# Tuning an antibody against a DUF6970 domain

The surface this antibody Fv covers is mostly loop: an acidic stretch around two neighbouring cysteines, and a glycine-rich turn carrying an isoleucine. Beside them lie strands with aromatic side chains and a short helix. The target is a DUF6970 domain-containing protein from Cytophagales.

Target sequence: MDAPACIQTLIKTDPQPIEVWRYKFDGQMVYYVAADCCDQFNSVYDSNCNLICHPSGGIAGGGDGQCPEFHNTATDGVLIWKKK

Starting antibody: VH: QVQLQESGPGLVKPSETLSLTCTVSGGSISERGSVWGWIRQPPGKGLEWIGSINHKGDTLYNPSLKSRVTISVDTSKNQFSLKMNSMTAADTAVYYCARWISYRPSPFSPRYIYYIDYWGQGTLVTVSS VL: QSALTQPPSVSGAPGQRVAISCTGSSANIGAYYYVHWYQQLPRTAPKLLIYGNSNRHSGVPDRFSGSQSGTSASLVITGLQPEDEADYFCQSFDSSLRALVFGTGTKVTVL

In silico complex, binder last:
Amino acid sequence: MDAPACIQTLIKTDPQPIEVWRYKFDGQMVYYVAADCCDQFNSVYDSNCNLICHPSGGIAGGGDGQCPEFHNTATDGVLIWKKK
Amino acid sequence: QVQLQESGPGLVKPSETLSLTCTVSGGSISERGSVWGWIRQPPGKGLEWIGSINHKGDTLYNPSLKSRVTISVDTSKNQFSLKMNSMTAADTAVYYCARWISYRPSPFSPRYIYYIDYWGQGTLVTVSS
Amino acid sequence: QSALTQPPSVSGAPGQRVAISCTGSSANIGAYYYVHWYQQLPRTAPKLLIYGNSNRHSGVPDRFSGSQSGTSASLVITGLQPEDEADYFCQSFDSSLRALVFGTGTKVTVL
């Protein structure tokens, strides 16, 4: 898996993630971690595994409001991990 | 079938706190993709969303009410609750508990389908001296 | 001001077609947040009619249909029946308010 070590640790220790995608966003490589269901936040981390935002998911599915532009502006998406 | 039943006082004095409980039967409050919440309707008027909660205790509140609303969940009792402080005559309404279903077409979807599939019967709360 | 505006009332004779608009903005319907519709019969709780813009809930007759275009949505009732006399509410999410929002409501009267 082509991802920071902390992302690799996250998917080994947390049962919630089902997919990890790599994107280009705001001039940097970021890691979109999709949760297992709908009312849970999806998360975007930088390459140092700092949380940037929750672009979607959560109670109303609209994320945390911190990066409303993510889905419209993130590019070069590559699926790098999927739960079996 | 999932059923929702509101319980609590029908009369609240001005400035006091409303406390309502919703009991869920015919299903589990911990069901994946289910979100629970409260809606109110003043007599003869429209619907206003108050707030919602999932079984983990994550919440979202109507910003116009957020300063005086707390929603809680008790998974062991299959219940969730509403507290609303500083009640006034303008808060007189029928209060409904409800279940939302959240569905995403894919893990990647920016927009989720998020609708109410079960409503409680509603309970009238009157705010009067 | 309400984030979703509906006409206060519409009316039709039995068998006629009525349409109920739900006018939103670029912060809600125009941002492609889905629209759902609820029917409220007199002195009862609302019930789900249409979800995800156009999907009929189980048991809802074919004469009910929903659509979305631009910043607005529409509920259409064809072959209007006396039992369709009710209040109808649209519902969506508003990204500027970060809130679930209901439309102002429309009373359908069957003449």

H: and L: mark the antibody's heavy and light chains, and target residues have no prefix. Numbering runs sequentially along each chain. Every structure and binding effect here is a model's plausible estimate, and none has been measured. Each candidate is built on the parent, the best design so far.

## CDR-H3 and the cysteine loop

The first candidate is H:K56P + H:Y112L + L:F93G. H:K56 grazes Q16 and Q40, H:Y112 lies against C38, G57 and G61 and hydrogen-bonds to N42, and L:F93 rests on A60. Swapped into the parent, these mutations are predicted to impair binding severely. The model cannot place the variant reliably, though losing two aromatic rings is a plausible cause.

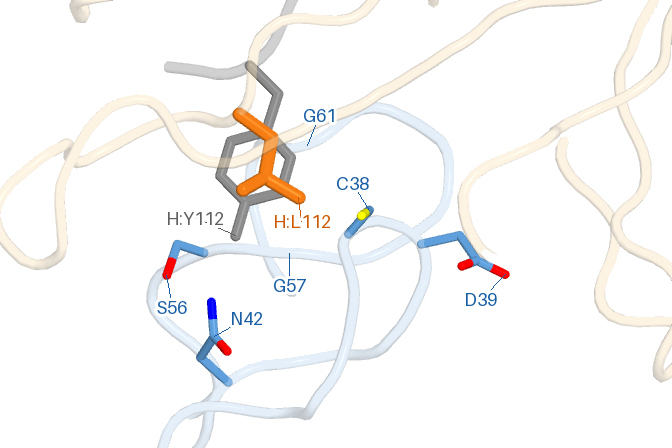
H:Y112L near C38, N42, G57 and G61, with the old side chain gray, the new one orange and target residues blue. Here and below, any dashes link polar atoms that lie close in one sampled model; the text goes by what most predictions agree on, which may be fewer bonds.

In H:R104N + H:P110G, the arginine being replaced hydrogen-bonds to the A35 backbone and the proline sits on H71. Engagement with the target likely fades. Both replacements only skim the surface, and H:F108 loses Y32. Glycine may loosen the loop, while asparagine gives up reach and charge.

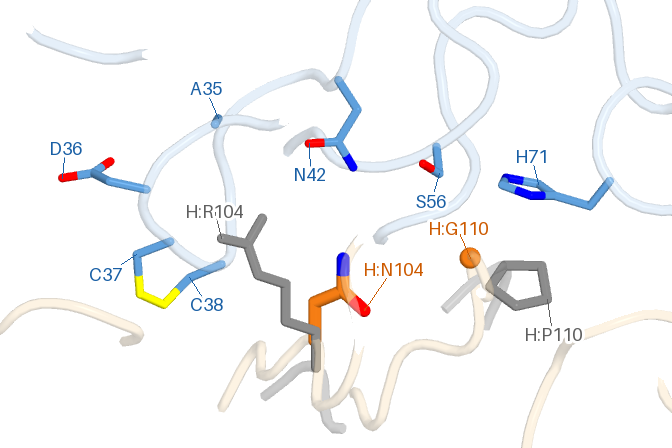
H:R104N + H:P110G beside A35, N42, S56 and H71.

## Around I59 and its neighbouring loops

H:L60Y + L:L100W enlarges a leucine that packs on I59 and another that brushes A60. The complex is likely much looser than the parent's. The rings do pack on I59 and A60, but the antibody shifts, H:V35 and H:N54 leave I59, and H:R32 loses its bond to the D36 backbone. The extra bulk may crowd this turn.

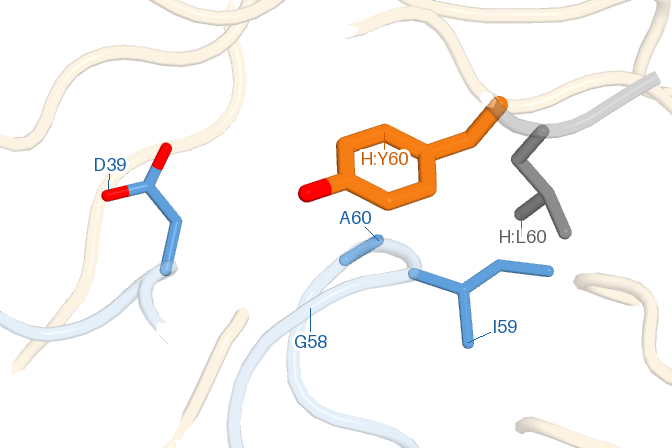
H:L60Y next to I59 and A60.

H:G33R + H:R104V alters a glycine at the edge of C37, C38 and D39, along with the arginine bonded to A35. The target is expected to find this a looser partner. H:R33 packs on both cysteines, but H:V104 makes no lasting contact, and in the shifted pose H:P107 leaves E19 and Y32. The new packing apparently cannot cover those losses.

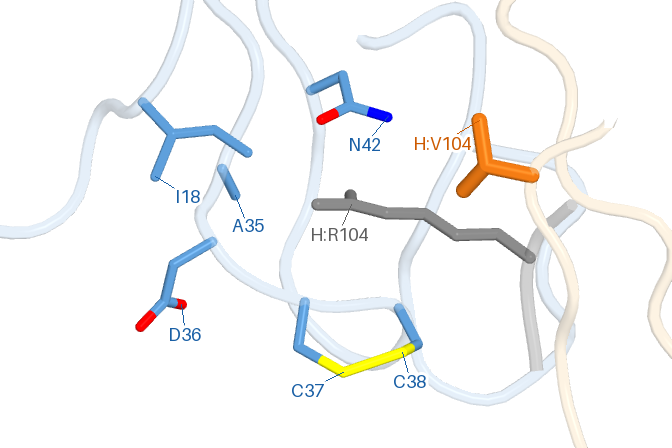
H:R104V with A35, D36, C37 and C38.

Next comes H:I53D + H:R104Y + H:Y114L. H:I53 hardly meets I59, H:R104 holds A35, and H:Y114 packs on I59 and A60 while bonding to the I59 backbone. Predicted binding drops sharply. H:Y104 finds C38, but H:L114 keeps only its I59 packing, and H:P107 and H:P110 lose their holds. Leucine lacks tyrosine's hydroxyl, which may be part of the cost.

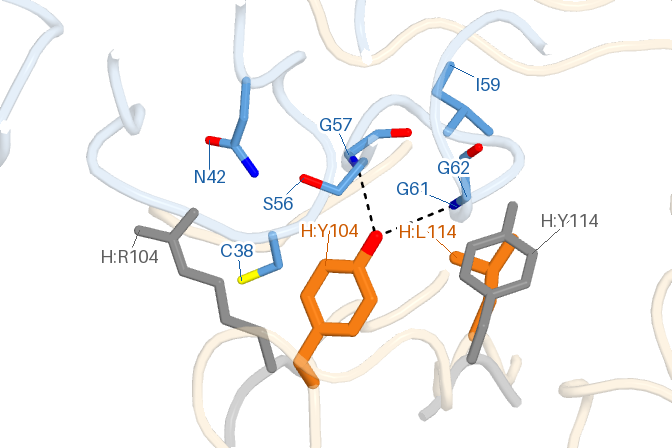
H:R104Y + H:Y114L among C38, N42, I59 and G61.

## The acidic patches

H:S34I + H:R104K pairs a serine that has no stable target contact with the arginine at A35. Engagement likely holds steady. H:I34 also stays clear of the target, while H:K104 forms a salt bridge with E19 in a shifted pose. A long, positive side chain seems to suit this spot, but with no clear gain the parent stays.

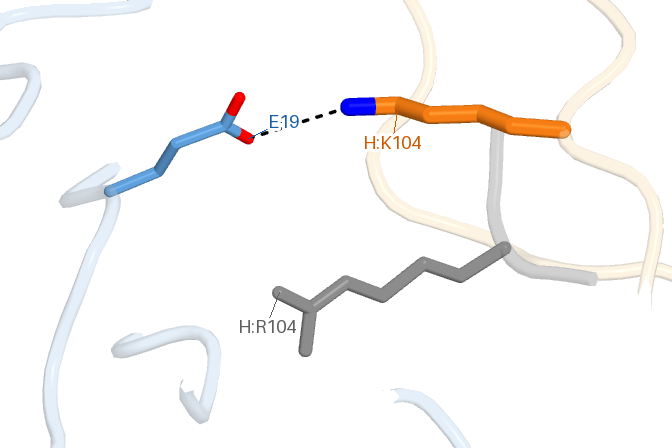
H:R104K and E19, with the parent overlaid on the new pose.

In H:N54L + H:D58R + H:S109H, the original asparagine hydrogen-bonds to D39 and joins H:D58 against I59, while H:S109 grazes S56 and H71. The complex is likely far looser, and its pose is uncertain. Leucine cannot make the D39 bond, though any of the three mutations could be responsible.

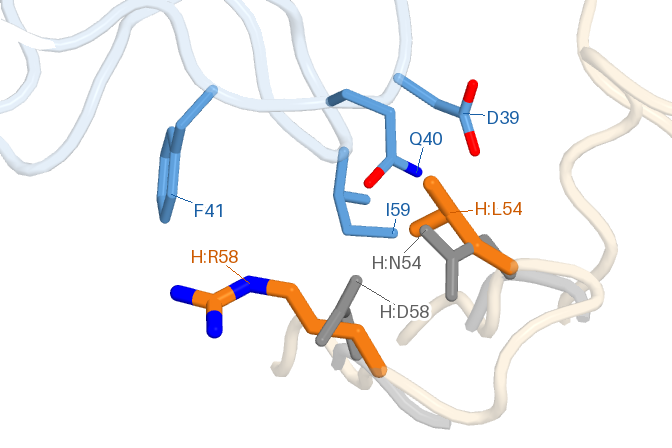
H:N54L + H:D58R near D39 and I59, with the variant overlaid on the parent's pose.

H:G33A + H:R104T returns to the glycine beside the cysteines and the arginine at A35. The target should find this a looser partner. H:A33 just brushes the cysteines, and H:T104 just brushes C38 and N42. As with asparagine and valine, a short neutral residue at H:104 seems a poor substitute.

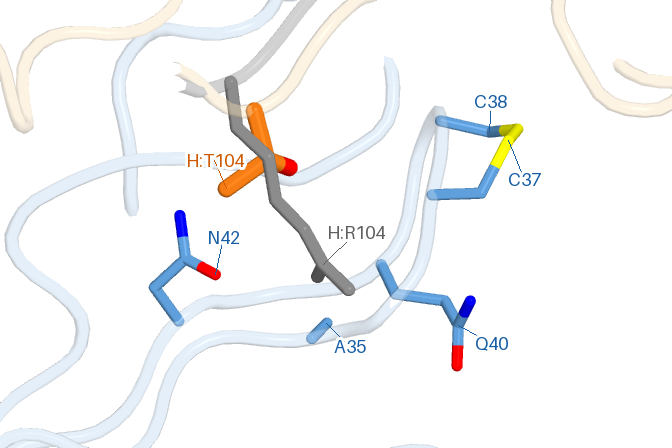
H:R104T near A35, C38 and N42, with the parent overlaid on the new pose.

## Between the two target loops

H:S52G + H:Y112K + L:L100E changes light contacts with I59 and A60, plus the tyrosine that spans C38, N42, G57 and G61. The trio is predicted to boost binding, and it becomes the parent. H:G52 still grazes I59, H:K112 skims A35 through C38, and L:E100 packs on A60. The antibody resettles: H:R104 trades A35 for a salt bridge with E19, H:P110 gains W21, and H:Y114 takes over the old tyrosine's contacts. This rearrangement may explain the gain, which no single mutation can claim.

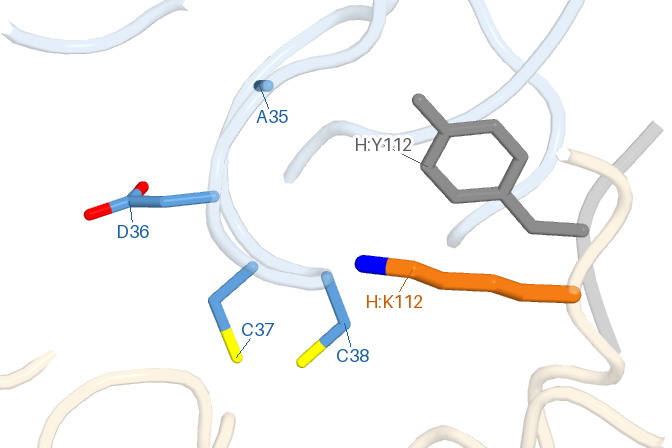
H:Y112K beside A35, D36, C37 and C38, with the earlier parent overlaid on the new pose.

H:G33R + H:S102G + H:R104S replaces the glycine beside the cysteines, a serine packed on C38, and the arginine now paired with E19. Engagement likely fades steeply. H:R33 reaches C37, but H:G102 scarcely meets C38 and H:S104 has no steady contact. Losing the salt bridge probably contributes.

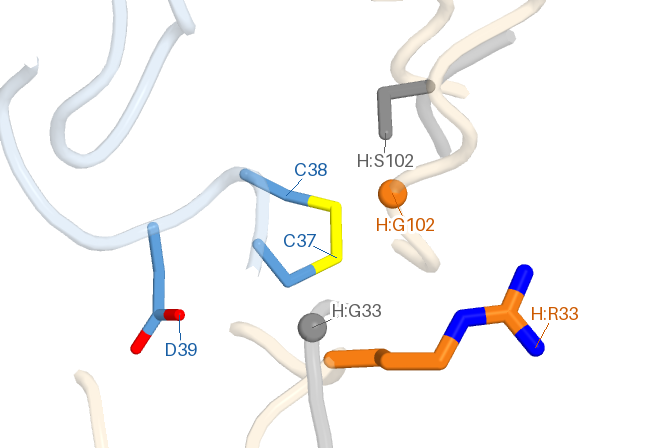
H:G33R + H:S102G along C37, C38 and D39.

## The glycine-rich turn and its flanks

In H:D58M + L:R98S, the aspartate only grazes I59, while the arginine hydrogen-bonds to the D64 backbone. The complex is likely much looser, with no dependable pose. Serine may be too short to reach that acidic part of the turn.

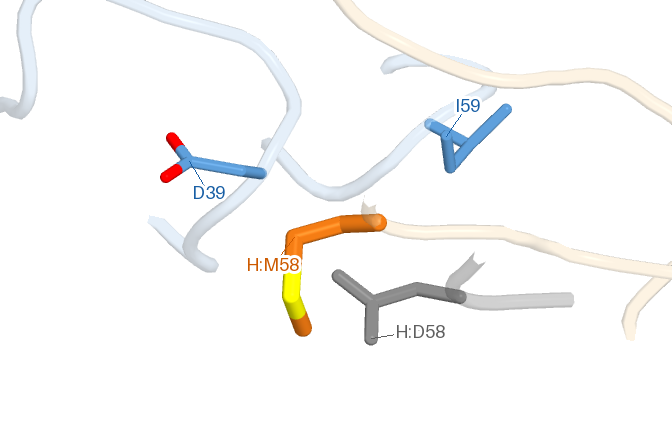
H:D58M near D39 and I59.

H:V35I + H:Y114R + L:S95T touches three packed positions: H:V35 on D39 and I59, H:Y114 on C38, G57 and G61 with a bond to N42, and L:S95 on G65 and P68. The target is expected to find this a far looser partner, and the model settles on no pose. A flat ring may fit against glycines better than a flexible, charged chain.

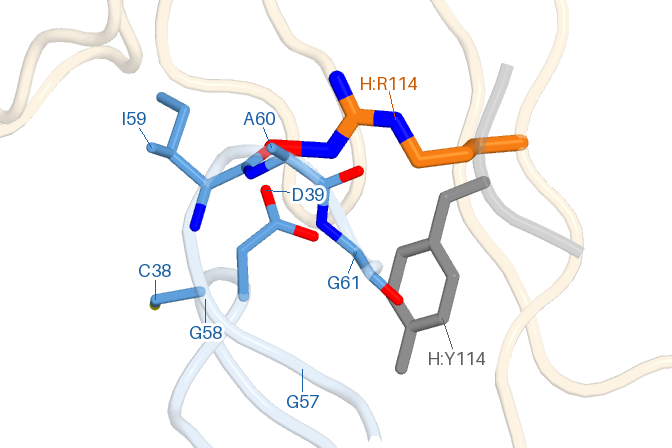
H:Y114R among C38, G57, I59 and G61.

## The strand face and the helix

H:G52T + H:R104Y swaps the glycine near I59 and the arginine paired with E19. Computed binding suffers badly, and the placement is unreliable. Tyrosine cannot keep the salt bridge, and threonine may crowd the space by I59.

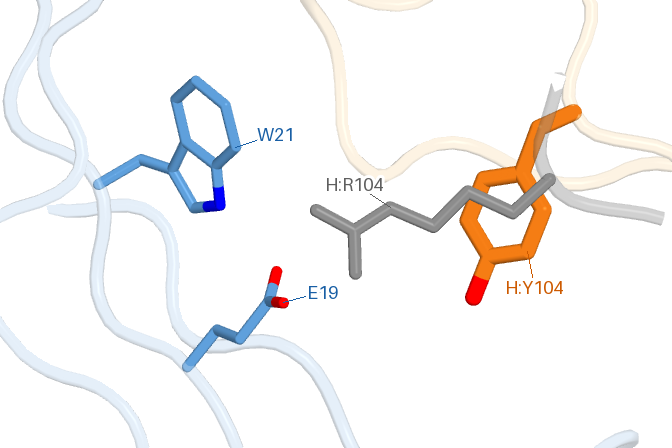
H:R104Y near E19 and W21.

With H:R32S + H:L60M + H:P110N, the starting contacts are a salt bridge to D36, leucine packing on I59 and A60, and proline packing on W21 and Y32. Engagement likely collapses, leaving no trustworthy pose. Losing a charge pair and putting a polar group against aromatic rings could both matter.

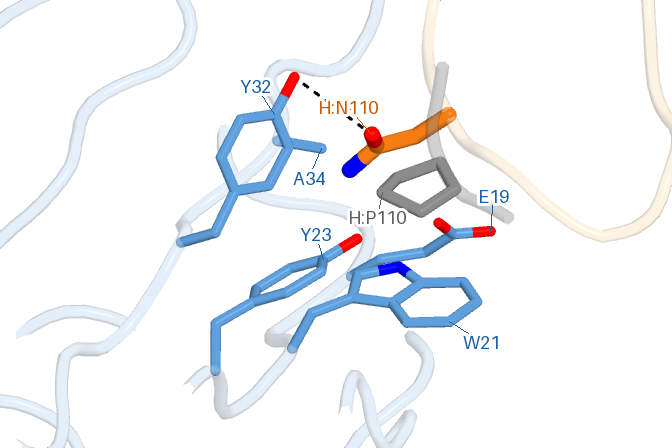
H:P110N facing W21, Y23 and Y32.

H:I53R + L:Y32S + L:S95E changes residues that graze I59, rest on N72, and pack on G65 and P68, respectively. The complex is likely far looser. With the pose unresolved, the contacts cannot say why, though glutamate may be unwelcome near the acidic D64.

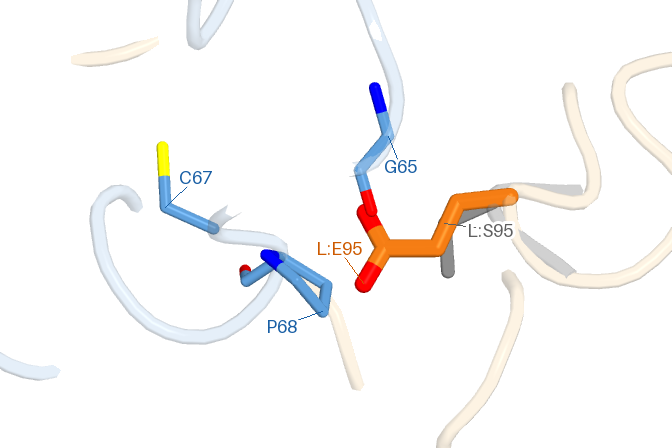
L:S95E near G65 and P68, with the variant overlaid on the parent's pose.

In H:S109W + L:Y33G, the serine scarcely reaches W21, while the tyrosine lies on G62 and H71. The target is predicted to find this a tighter partner, so both mutations carry forward. H:W109 packs against Y23, F70, H71 and A74, H:F108 gains a backbone hydrogen bond to Y23, and H:P110 adds A34. L:G33 makes no lasting contact. The indole seems to fill an aromatic niche, and removing the tyrosine may make room, although neither mutation is tested alone.

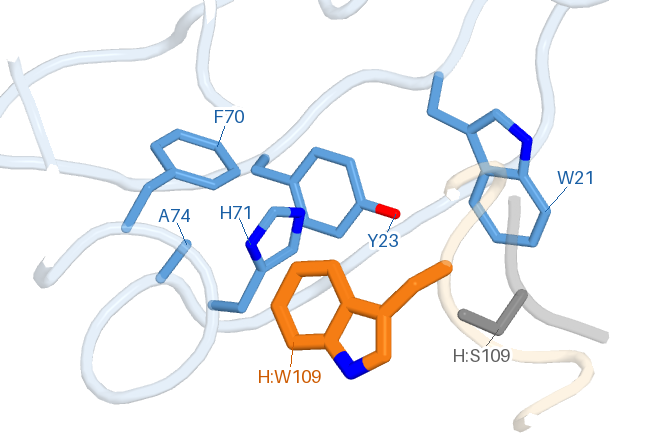
H:S109W among Y23, F70, H71 and A74.

H:P110L + L:G30H + L:Y32I replaces the proline on W21, Y32 and A34, a glycine whose backbone bonds to N72, and a tyrosine that brushes A60. These mutations are predicted to weaken binding greatly, and no clear pose emerges. Proline and glycine may both set loop shapes that their replacements cannot hold.

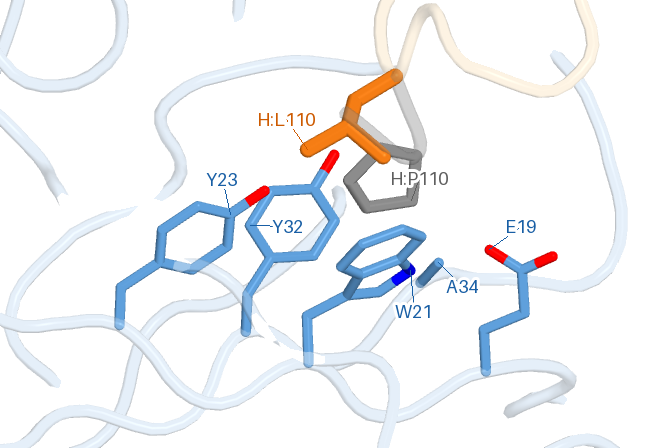
H:P110L facing W21, Y32 and A34.

## What this target wants

The best design carries H:S52G + H:S109W + H:Y112K + L:Y33G + L:L100E. Its modelled interface is confident, and it is predicted to bind far better than the starting antibody.

Final antibody: VH: QVQLQESGPGLVKPSETLSLTCTVSGGSISERGSVWGWIRQPPGKGLEWIGGINHKGDTLYNPSLKSRVTISVDTSKNQFSLKMNSMTAADTAVYYCARWISYRPSPFWPRKIYYIDYWGQGTLVTVSS VL: QSALTQPPSVSGAPGQRVAISCTGSSANIGAYGYVHWYQQLPRTAPKLLIYGNSNRHSGVPDRFSGSQSGTSASLVITGLQPEDEADYFCQSFDSSLRAEVFGTGTKVTVL

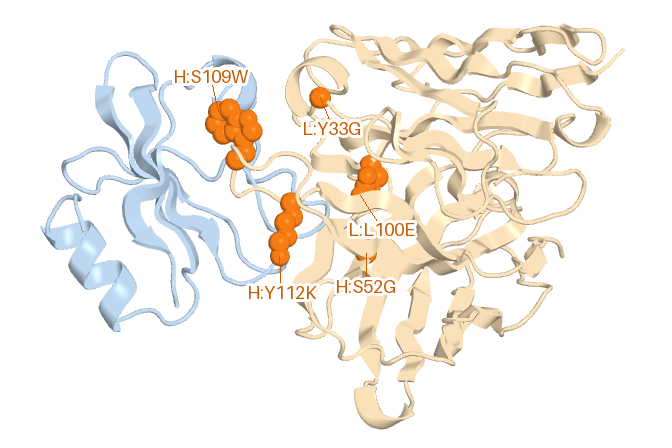
The final complex, with the target pale blue, the antibody pale orange and the mutated side chains as orange spheres.

The predictions favor long, positive side chains facing the target's acids: H:R32 at D36, H:R104 at E19, and L:R98 by G63 and D64. Lysine looks tolerable at H:104, whereas every candidate with a neutral residue there falls behind, always alongside other mutations.

Across the strands and helix, they favor a large aromatic at H:109, paired with glycine at L:33, and proline at H:110 against W21, Y32 and A34. The backbones of H:F108 and L:G30 add hydrogen bonds to Y23 and N72.

On the glycine-rich turn, they favor modest side chains around I59 (H:V35, H:N54 and H:L60) and flat rings at H:114 and L:93. The changes to avoid, as far as these combined mutations show, are added bulk around I59 and A60, loss of the positive charges, and replacement of H:P110 or H:Y114.